The binder covers a patch of a bacterial DUF2513 domain-containing protein made of loops, short stretches of strand and a few helix residues. The patch mixes exposed leucines and a phenylalanine with polar side chains and backbone groups. The binder is a nanobody, and residues are numbered sequentially along each chain, not by an antibody scheme. All structures and binding effects here are computed, not measured.

Target: MKRDMDLIRKILFKIEEEFPAGQLLLHCINIEGYDMETVADHCQLMYESGLINDYRPTRGGKGASVLFYSIGNLTNEGYDLLDKIREDTIWNNTKTTITEKGLPLVIDVIKDVSSTIISSMVEGVIKGVKP

Starting binder: EVQLVESGGGLVQPGGSLRLSCAASGVTGEVYFMGWFRQAPGKGREFVATHSRVGTNYRTNYADSVKGRFTISRDNAGNSVYLQMNSLRAEDTAVYYCLFVIPDEYDPDEEVDYWGQGTQVTVSS

Co-folded model of the target and the binder:
């Protein structure tokens, strides 16, 4: 399964939107255009990367497809990443920069590139010159 | 002890309807996640429909193969879940299992999965 960073961004938004106060786990989120197995696999990646604080898949047997899954809320790192890439302009520039530089499209690179883009935009505004 | 009892299965002709019910006993808290899953002969268990609480609202999920034909619902107390199955097809033939996911009594960060024993649905002429 290929990593889909657009899906990870959609999952971040969905968790922020749907995770209610007082509920410890969120169950089986819907993302249009993606099946449950693909979303579950990306939630696993996000848990392993420290973006969400829990991931609990249930499978029909060893090596079987995911039947359903539960996820924890965004961590501080998850919120920070979402806030960096929330704006479409920053997200699209981040993806383009990664692709053009031949960098791996992974969470750590996305964090670094999006932070650099944001810093450049802030610097341009402060100096009165658009980057 | 939490126990789940499914009912409503049976033999039905293609195009027919069935309503499955799953009643939970021994539940001492709010059930936030319920679902229906099925297993056809010679196949693995698969997702059919889920019903979960999202804040003050509820979210349903359906497998693509049943969208528009099946409807999951629950009672007001949250101790029963239903599956209305319309326009049934031969490929819907399977044992249907209900699932409740219930918070652990002693550890608020844990949940326990409870499965029913299954009810047979057979769609045949």
């Amino acid at each position: 399964m290929k990593r889909d960073m657009d899906l990870i961004r959609k999952i971040l938004f969905k968790i922020e939107e749907e995770f209610p106060a007082g509920q410890l786990l969120l169950h089986c989120i819907n993302i249009e255009g993606y099946d449950m197995e693909t979303v579950a696999d990306h939630c696993q990646l996000m848990y392993e990367s420290g973006l969400i604080n829990d991931y609990r898949p249930t499978r029909g047997g060893k090596g079987a497809s995911v039947l359903f899954y539960s996820i924890g809320n965004l961590t501080n790192e998850g919120y920070d990443l979402l806030d960096k890439i929330r704006e479409d302009t920053i997200w699209n520039n981040t993806k383009t920069t990664i692709t053009e530089k031949g960098l791996p499209l992974v969470i750590d690179v996305i964090k670094d590139v999006s932070s650099t883009i944001i810093s450049s935009m802030v610097e341009g505004v402060i100096k009165g010159v658009k980057p | 002890e939490v126990q789940l009892v499914e009912s409503g299965g049976g033999l039905v002709q293609p195009g027919g309807s069935l309503r499955l019910s799953c009643a939970a006993s021994g539940v001492t808290g709010e059930v936030y996640f319920m679902g229906w899953f099925r297993q056809a002969p010679g196949k693995g268990r698969e997702f059919v429909a889920t019903h979960s609480r999202v804040g003050t609202n509820y979210r349903t999920n359906y497998a693509d193969s049943v969208k528009g034909r099946f409807t999951i619902s629950r009672d007001n107390a949250g101790n029963s879940v239903y599956l209305q199955m319309n326009s049934l097809r031969a490929e819907d033939t399977a044992v249907y299992y209900c699932l409740f996911v219930i918070p652990d009594e002693y550890d608020p960060d844990e949940e326990v999965d409870y499965w029913g024993q299954g009810t047979q649905v057979t769609v045949s002429s």

At the start, binder F33, F37, L99, V101 and W115 surround target F68. CDR2 meets target E18 and the loop from target Q23 to I29, while CDR3 reaches target L25, H27, R56 and T58. Each round is compared with the reference, the best design so far. Residues belong to the binder unless marked as the target's.

Round 1 combines S52→Y, V54→K, L99→F and V101→W, and the modelled variant is seemingly a far weaker binder. In the reference, S52 grazes target H27, V54 rests on target E18, and L99 and V101 touch target F68. The variant cannot be placed reliably. Three new aromatic rings may crowd the interface, but their effects cannot be separated from that of the lysine.

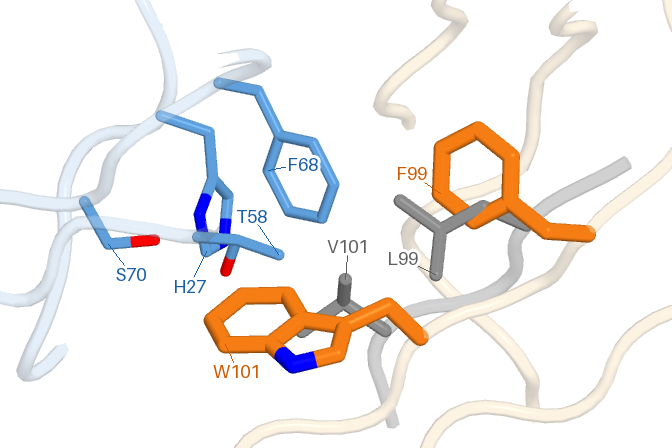
V101→W and L99→F near target H27, T58, F68 and S70, with old side chains gray, new ones orange and target residues blue. Only one of the repeated predictions is pictured each time, with dashes for its possible hydrogen bonds; the text counts only contacts that most of the models share.

Round 2 tries F33→Y, which our model suggests severely hinders recognition of the target. F33, in CDR1, lies against target H27, C28 and F68, and with tyrosine no dependable pose emerges. The only addition is a hydroxyl, which probably lacks room or a hydrogen-bond partner here.

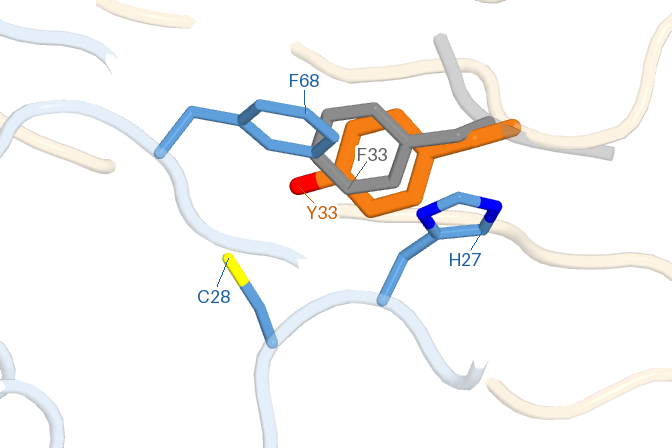
F33→Y beside target H27, C28 and F68.

In round 3, the CDR3 replacements D109→W and D113→Q enhance predicted affinity. Position 109 keeps its backbone hydrogen bond to target R56, and the indole now leans on target L24. Q113 preserves the hydrogen bond to target T58 and reaches target F68, which W115 releases, while E111 gains a bond to target S70. Covering exposed hydrophobic side chains plausibly helps, though neither replacement is tested alone. This design becomes the reference.

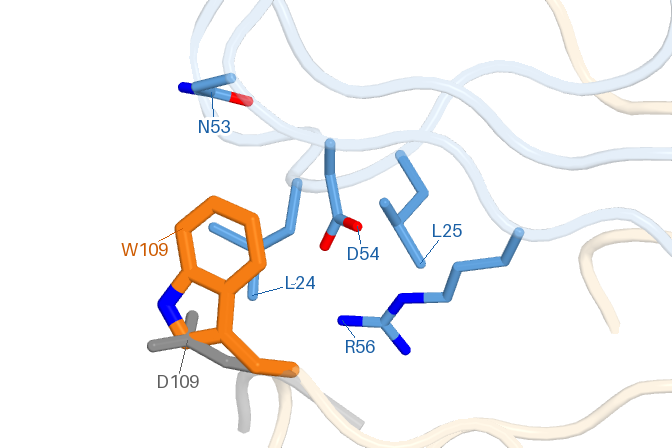
D109→W near target L24, L25 and R56.

Round 4 makes R59→Q, and computed affinity is higher than the reference's. In CDR2, the arginine forms a salt bridge with target E18, bonds to the backbone of target H27 and C28, and touches target I29. Glutamine trades all this for contact with target N30. Meanwhile S52 bonds to the backbone of target H27, and G55 makes a backbone-to-backbone bond with target E18, so the shorter side chain may let CDR2 settle closer. Q59 is carried forward.

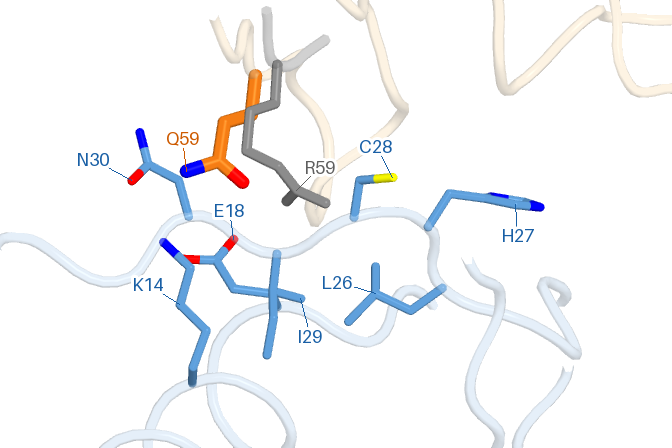
R59→Q with target E18, H27, C28, I29 and N30.

Round 5 tests Y32→T, with no appreciable predicted effect. Threonine touches target Q23 as tyrosine does, suggesting that this CDR1 contact needs no ring. The reference keeps Y32.

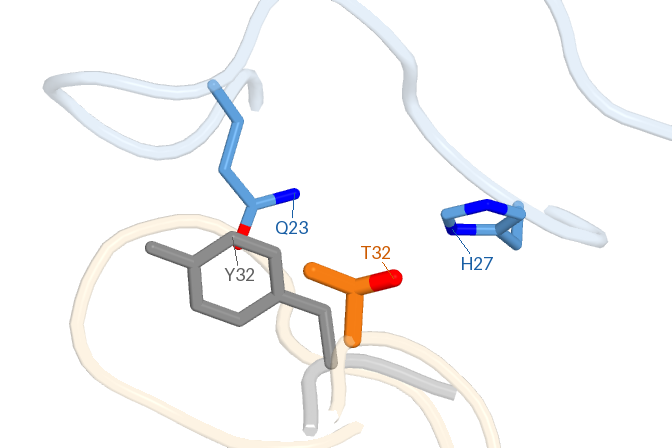
Y32→T beside target Q23 and H27.

Round 6 pairs P108→I with W109→M, giving a seemingly weaker binder in the modelled complex. Both positions still touch target L24 and the backbone bond to target R56 survives, but methionine lacks a contact with target L25 that tryptophan makes in this comparison. D64 also comes near the like-charged target D35. Reduced leucine coverage or the loss of proline's rigidity could be responsible.

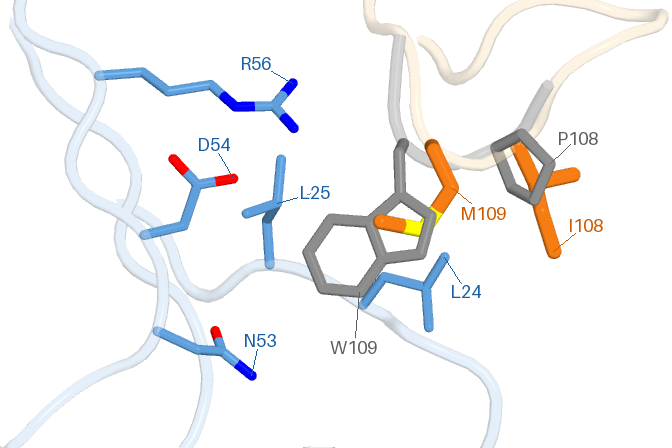
W109→M and P108→I near target L24, L25 and R56.

Round 7 tries Y32→Q, which our model suggests leaves recognition about the same. Glutamine retains target Q23 and adds contact with target H27, while D64 again approaches target D35. The extra contact brings no evident benefit, and the reference stands.

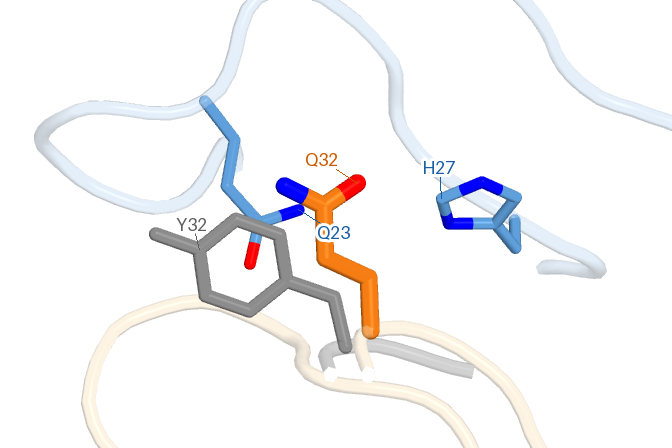
Y32→Q beside target Q23 and H27.

In round 8, P108→T reduces predicted affinity. Proline sits against target L24, whereas threonine hardly reaches it. Proline probably offers both a nonpolar surface and a restraint on the shape of CDR3. D64 nears target D35 here too, but it also does so in the neutral round 7, which makes that a poor explanation by itself.

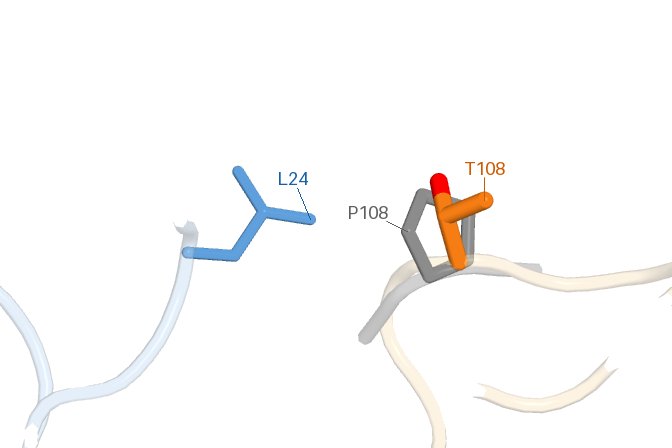
P108→T next to target L24.

Round 9 brings together F33→Y, G55→S, Q59→N and L99→E, and computed affinity is far below the reference's. The binder shifts, with Y33 leaving target H27 and C28 to lie on target T58, L67 and F68. S55 finds new hydrogen bonds, but N59 only brushes target N30, E99 and F37 lose target F68, and R45 loses target L67. A carboxylate in this hydrophobic cluster is probably costly, although F33→Y is already damaging alone.

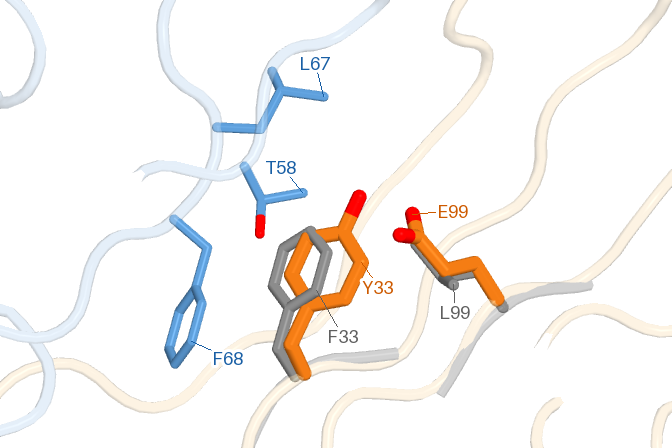
F33→Y and L99→E near target T58, L67 and F68, with the old binder laid onto the new pose.

Round 10 joins F33→R and L99→F, a pairing predicted to be strongly unfavorable. Both original residues touch target F68, and the variant has no trustworthy pose from which to read new contacts. Added charge and bulk may both fit badly around that ring.

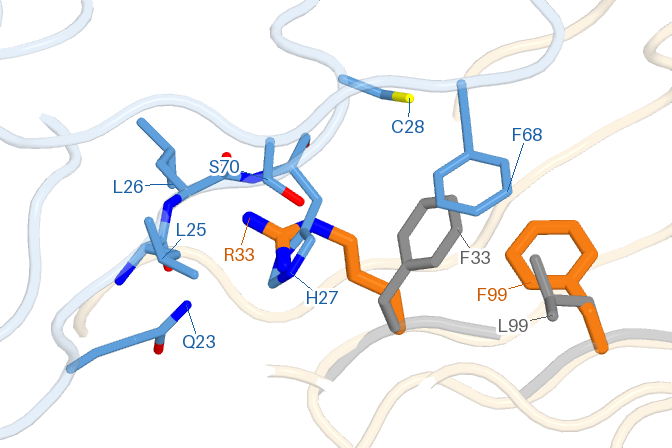
F33→R and L99→F overlaid on the earlier design's pose, near target H27, C28 and F68.

Round 11 makes S52→F, and the modelled variant is seemingly a much weaker binder. Serine nestles against target H27 and hydrogen-bonds to its backbone, while with phenylalanine the binder's placement is uncertain. The ring cannot make the hydroxyl's bond and is likely too large for the space.

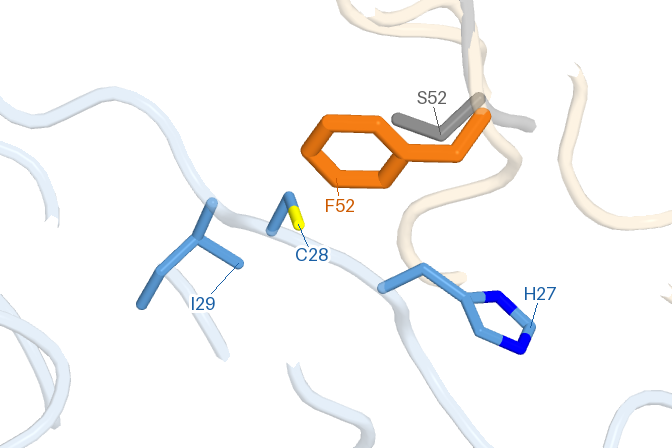
S52→F overlaid on the earlier design's pose, beside target H27, C28 and I29.

Round 12 combines Y32→Q, F33→L, V54→I and Q113→N, which our model suggests enhance recognition. Position 32 moves from target Q23 to target H27, and L33 keeps all of phenylalanine's partners. I54 holds target E18 and extends to target L26, while N113 stays on target F68 but gives up the bond to target T58. The backbones of R53 and G55 now bond to target Q23 and Q59 touches target I29, although G55 loses its bond to target E18 and E111 its bond to target S70. A snugger fit along the target loop may explain the gain, which belongs to the set as a whole. All four replacements enter the reference.

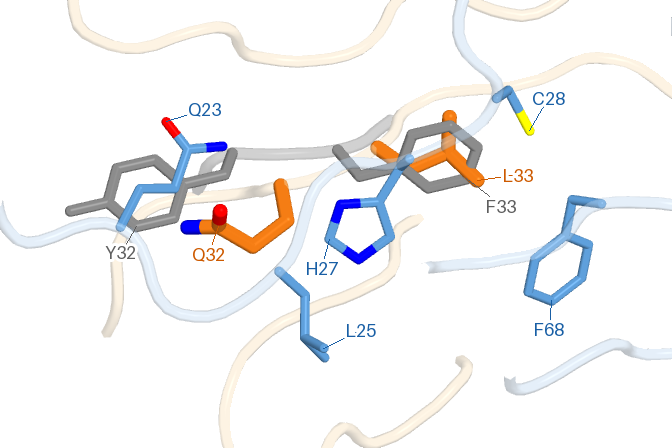
F33→L and Y32→Q with target Q23, H27, C28 and F68.

In round 13, L33→A reduces predicted affinity. Alanine still touches target H27 and F68 but falls short of target C28. N113 and W115 lose target F68 as well, and a new salt bridge from E110 to target R56 does not compensate. A methyl group appears too small to fill this site.

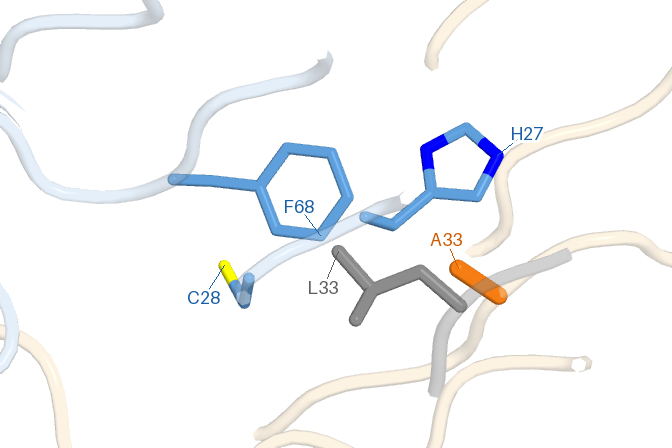
L33→A beside target H27, C28 and F68.

Round 14 tests R53→K, V101→F, W109→E and E110→H, and computed affinity is lower than the reference's. F101 adds target H27 to its contact with target F68, but positions 53 and 55 lose their bonds to target Q23. E109 abandons target L24 and only skims target R56, while position 110 has no lasting contact before or after. Uncovering the leucine and loosening CDR2 are both plausible costs.

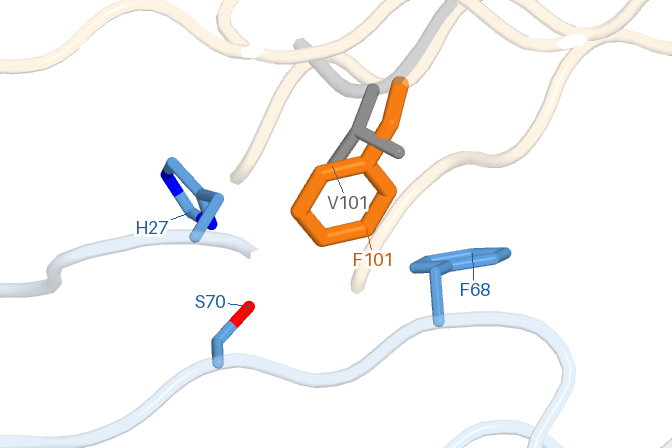
V101→F near target H27, F68 and S70.

Round 15 pairs W109→I with N113→M, with essentially no predicted effect. Isoleucine keeps the backbone bond to target R56 and covers target L25 as well as L24. Methionine takes over asparagine's contact with target F68, which W115 loses. An aliphatic residue thus seems able to serve at 109, at least in this pairing. The reference is unchanged.

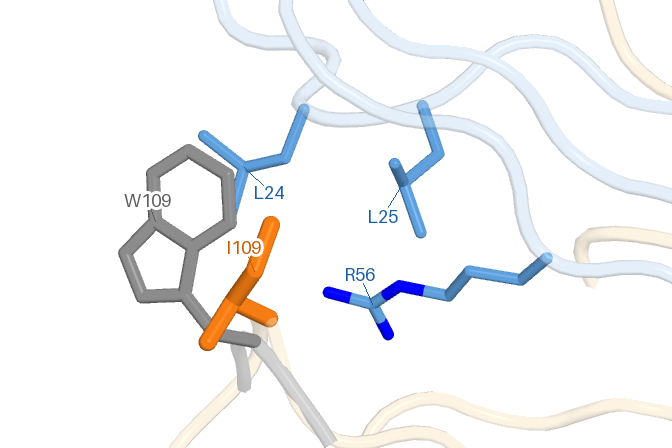
W109→I near target L24, L25 and R56.

Round 16 introduces T50→M, R53→N, G55→N and Q59→F, and the modelled variant is seemingly a far weaker binder. In the reference, T50 touches target C28, the backbones of R53 and G55 bond to target Q23, and Q59 lies on target I29 while bonding to the backbone of target N30. The variant finds no convincing pose, perhaps because this closely fitted CDR2 cannot absorb more bulk.

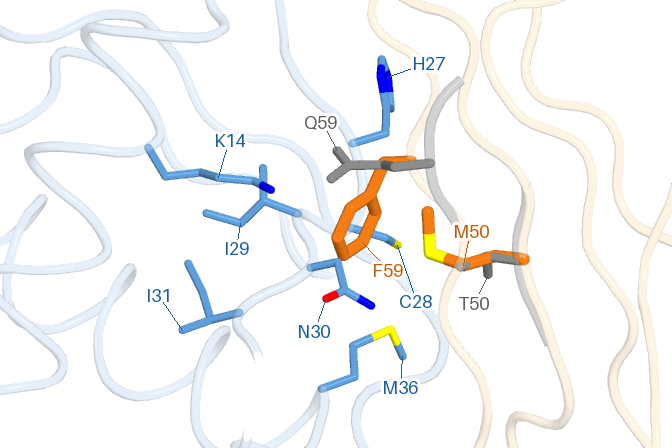
Q59→F and T50→M overlaid on the earlier design's pose, near target C28, I29, N30 and M36.

Round 17 tries S52→Y alone, which our model suggests greatly hinders recognition. Tyrosine still touches target H27, but its hydrogen bond goes to the backbone of target C28 instead of target H27. Around it, L33 loses target C28, R53 loses its bond to target Q23, and Q59 loses target I29. The ring seems to pry its neighbors away, consistent with the result for phenylalanine.

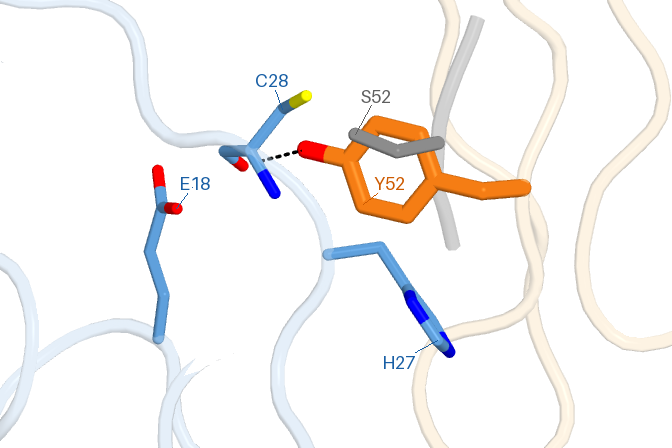
S52→Y with target E18, H27 and C28.

In round 18, L33→F and W109→D, both returns to starting residues, reduce predicted affinity. Phenylalanine has the same partners as leucine, while aspartate keeps the backbone bond to target R56 but leaves target L24. The bonds from R53 and G55 to target Q23 vanish, as does the contact of N113 with target F68. This fits a hydrophobic preference at 109, though position 33 may contribute.

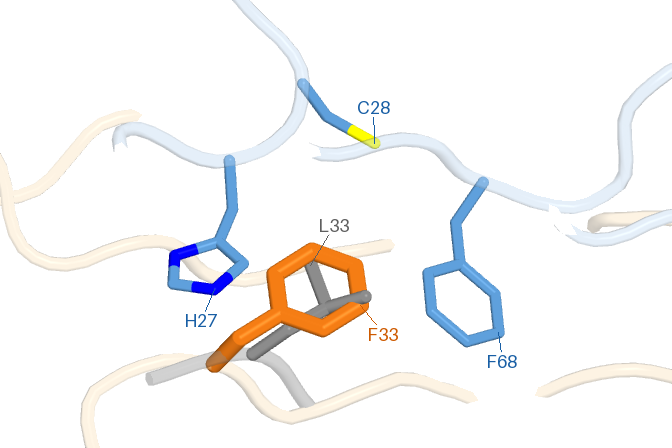
L33→F beside target H27, C28 and F68.

The best design overall is that of round 12, which is predicted to bind far better than the start. It carries Y32→Q, F33→L, V54→I, R59→Q, D109→W and D113→N.

Final binder: EVQLVESGGGLVQPGGSLRLSCAASGVTGEVQLMGWFRQAPGKGREFVATHSRIGTNYQTNYADSVKGRFTISRDNAGNSVYLQMNSLRAEDTAVYYCLFVIPDEYDPWEEVNYWGQGTQVTVSS

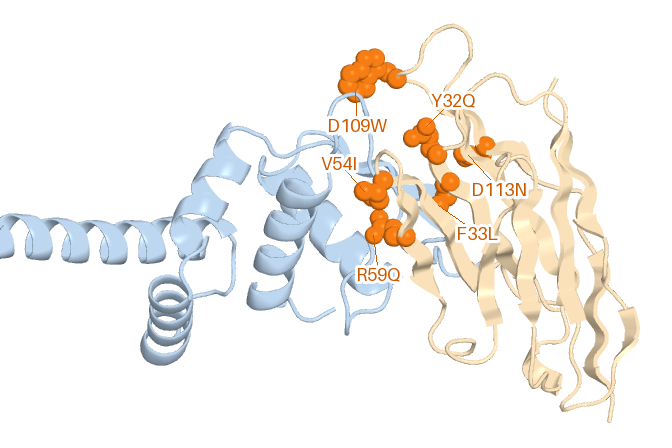
The final complex, with the target pale blue, the binder pale orange and side chains that differ from the start as orange spheres.

Against this target, the predictions favor a largely hydrophobic cradle for target L67 and F68, built from binder L33, F37, F47, L99, V101 and W115. Position 33 suits a substantial nonpolar side chain such as leucine or phenylalanine, with alanine apparently too small and tyrosine poorly tolerated. Along the loop from target Q23 to N30, they favor a close-fitting, hydrogen-bonded CDR2, with a small serine at 52 and glutamine over arginine at 59, even at the price of a salt bridge. Over target L24 they favor proline at 108 and, judging from combined replacements, a hydrophobic residue such as tryptophan or isoleucine at 109. Position 32 is permissive. The clearest things to avoid are aromatic rings at 52 and tyrosine at 33. Charge at 33 or 99, acids at 109 and larger rings at 99 or 101 also look unfavorable, though they are tested only alongside other changes.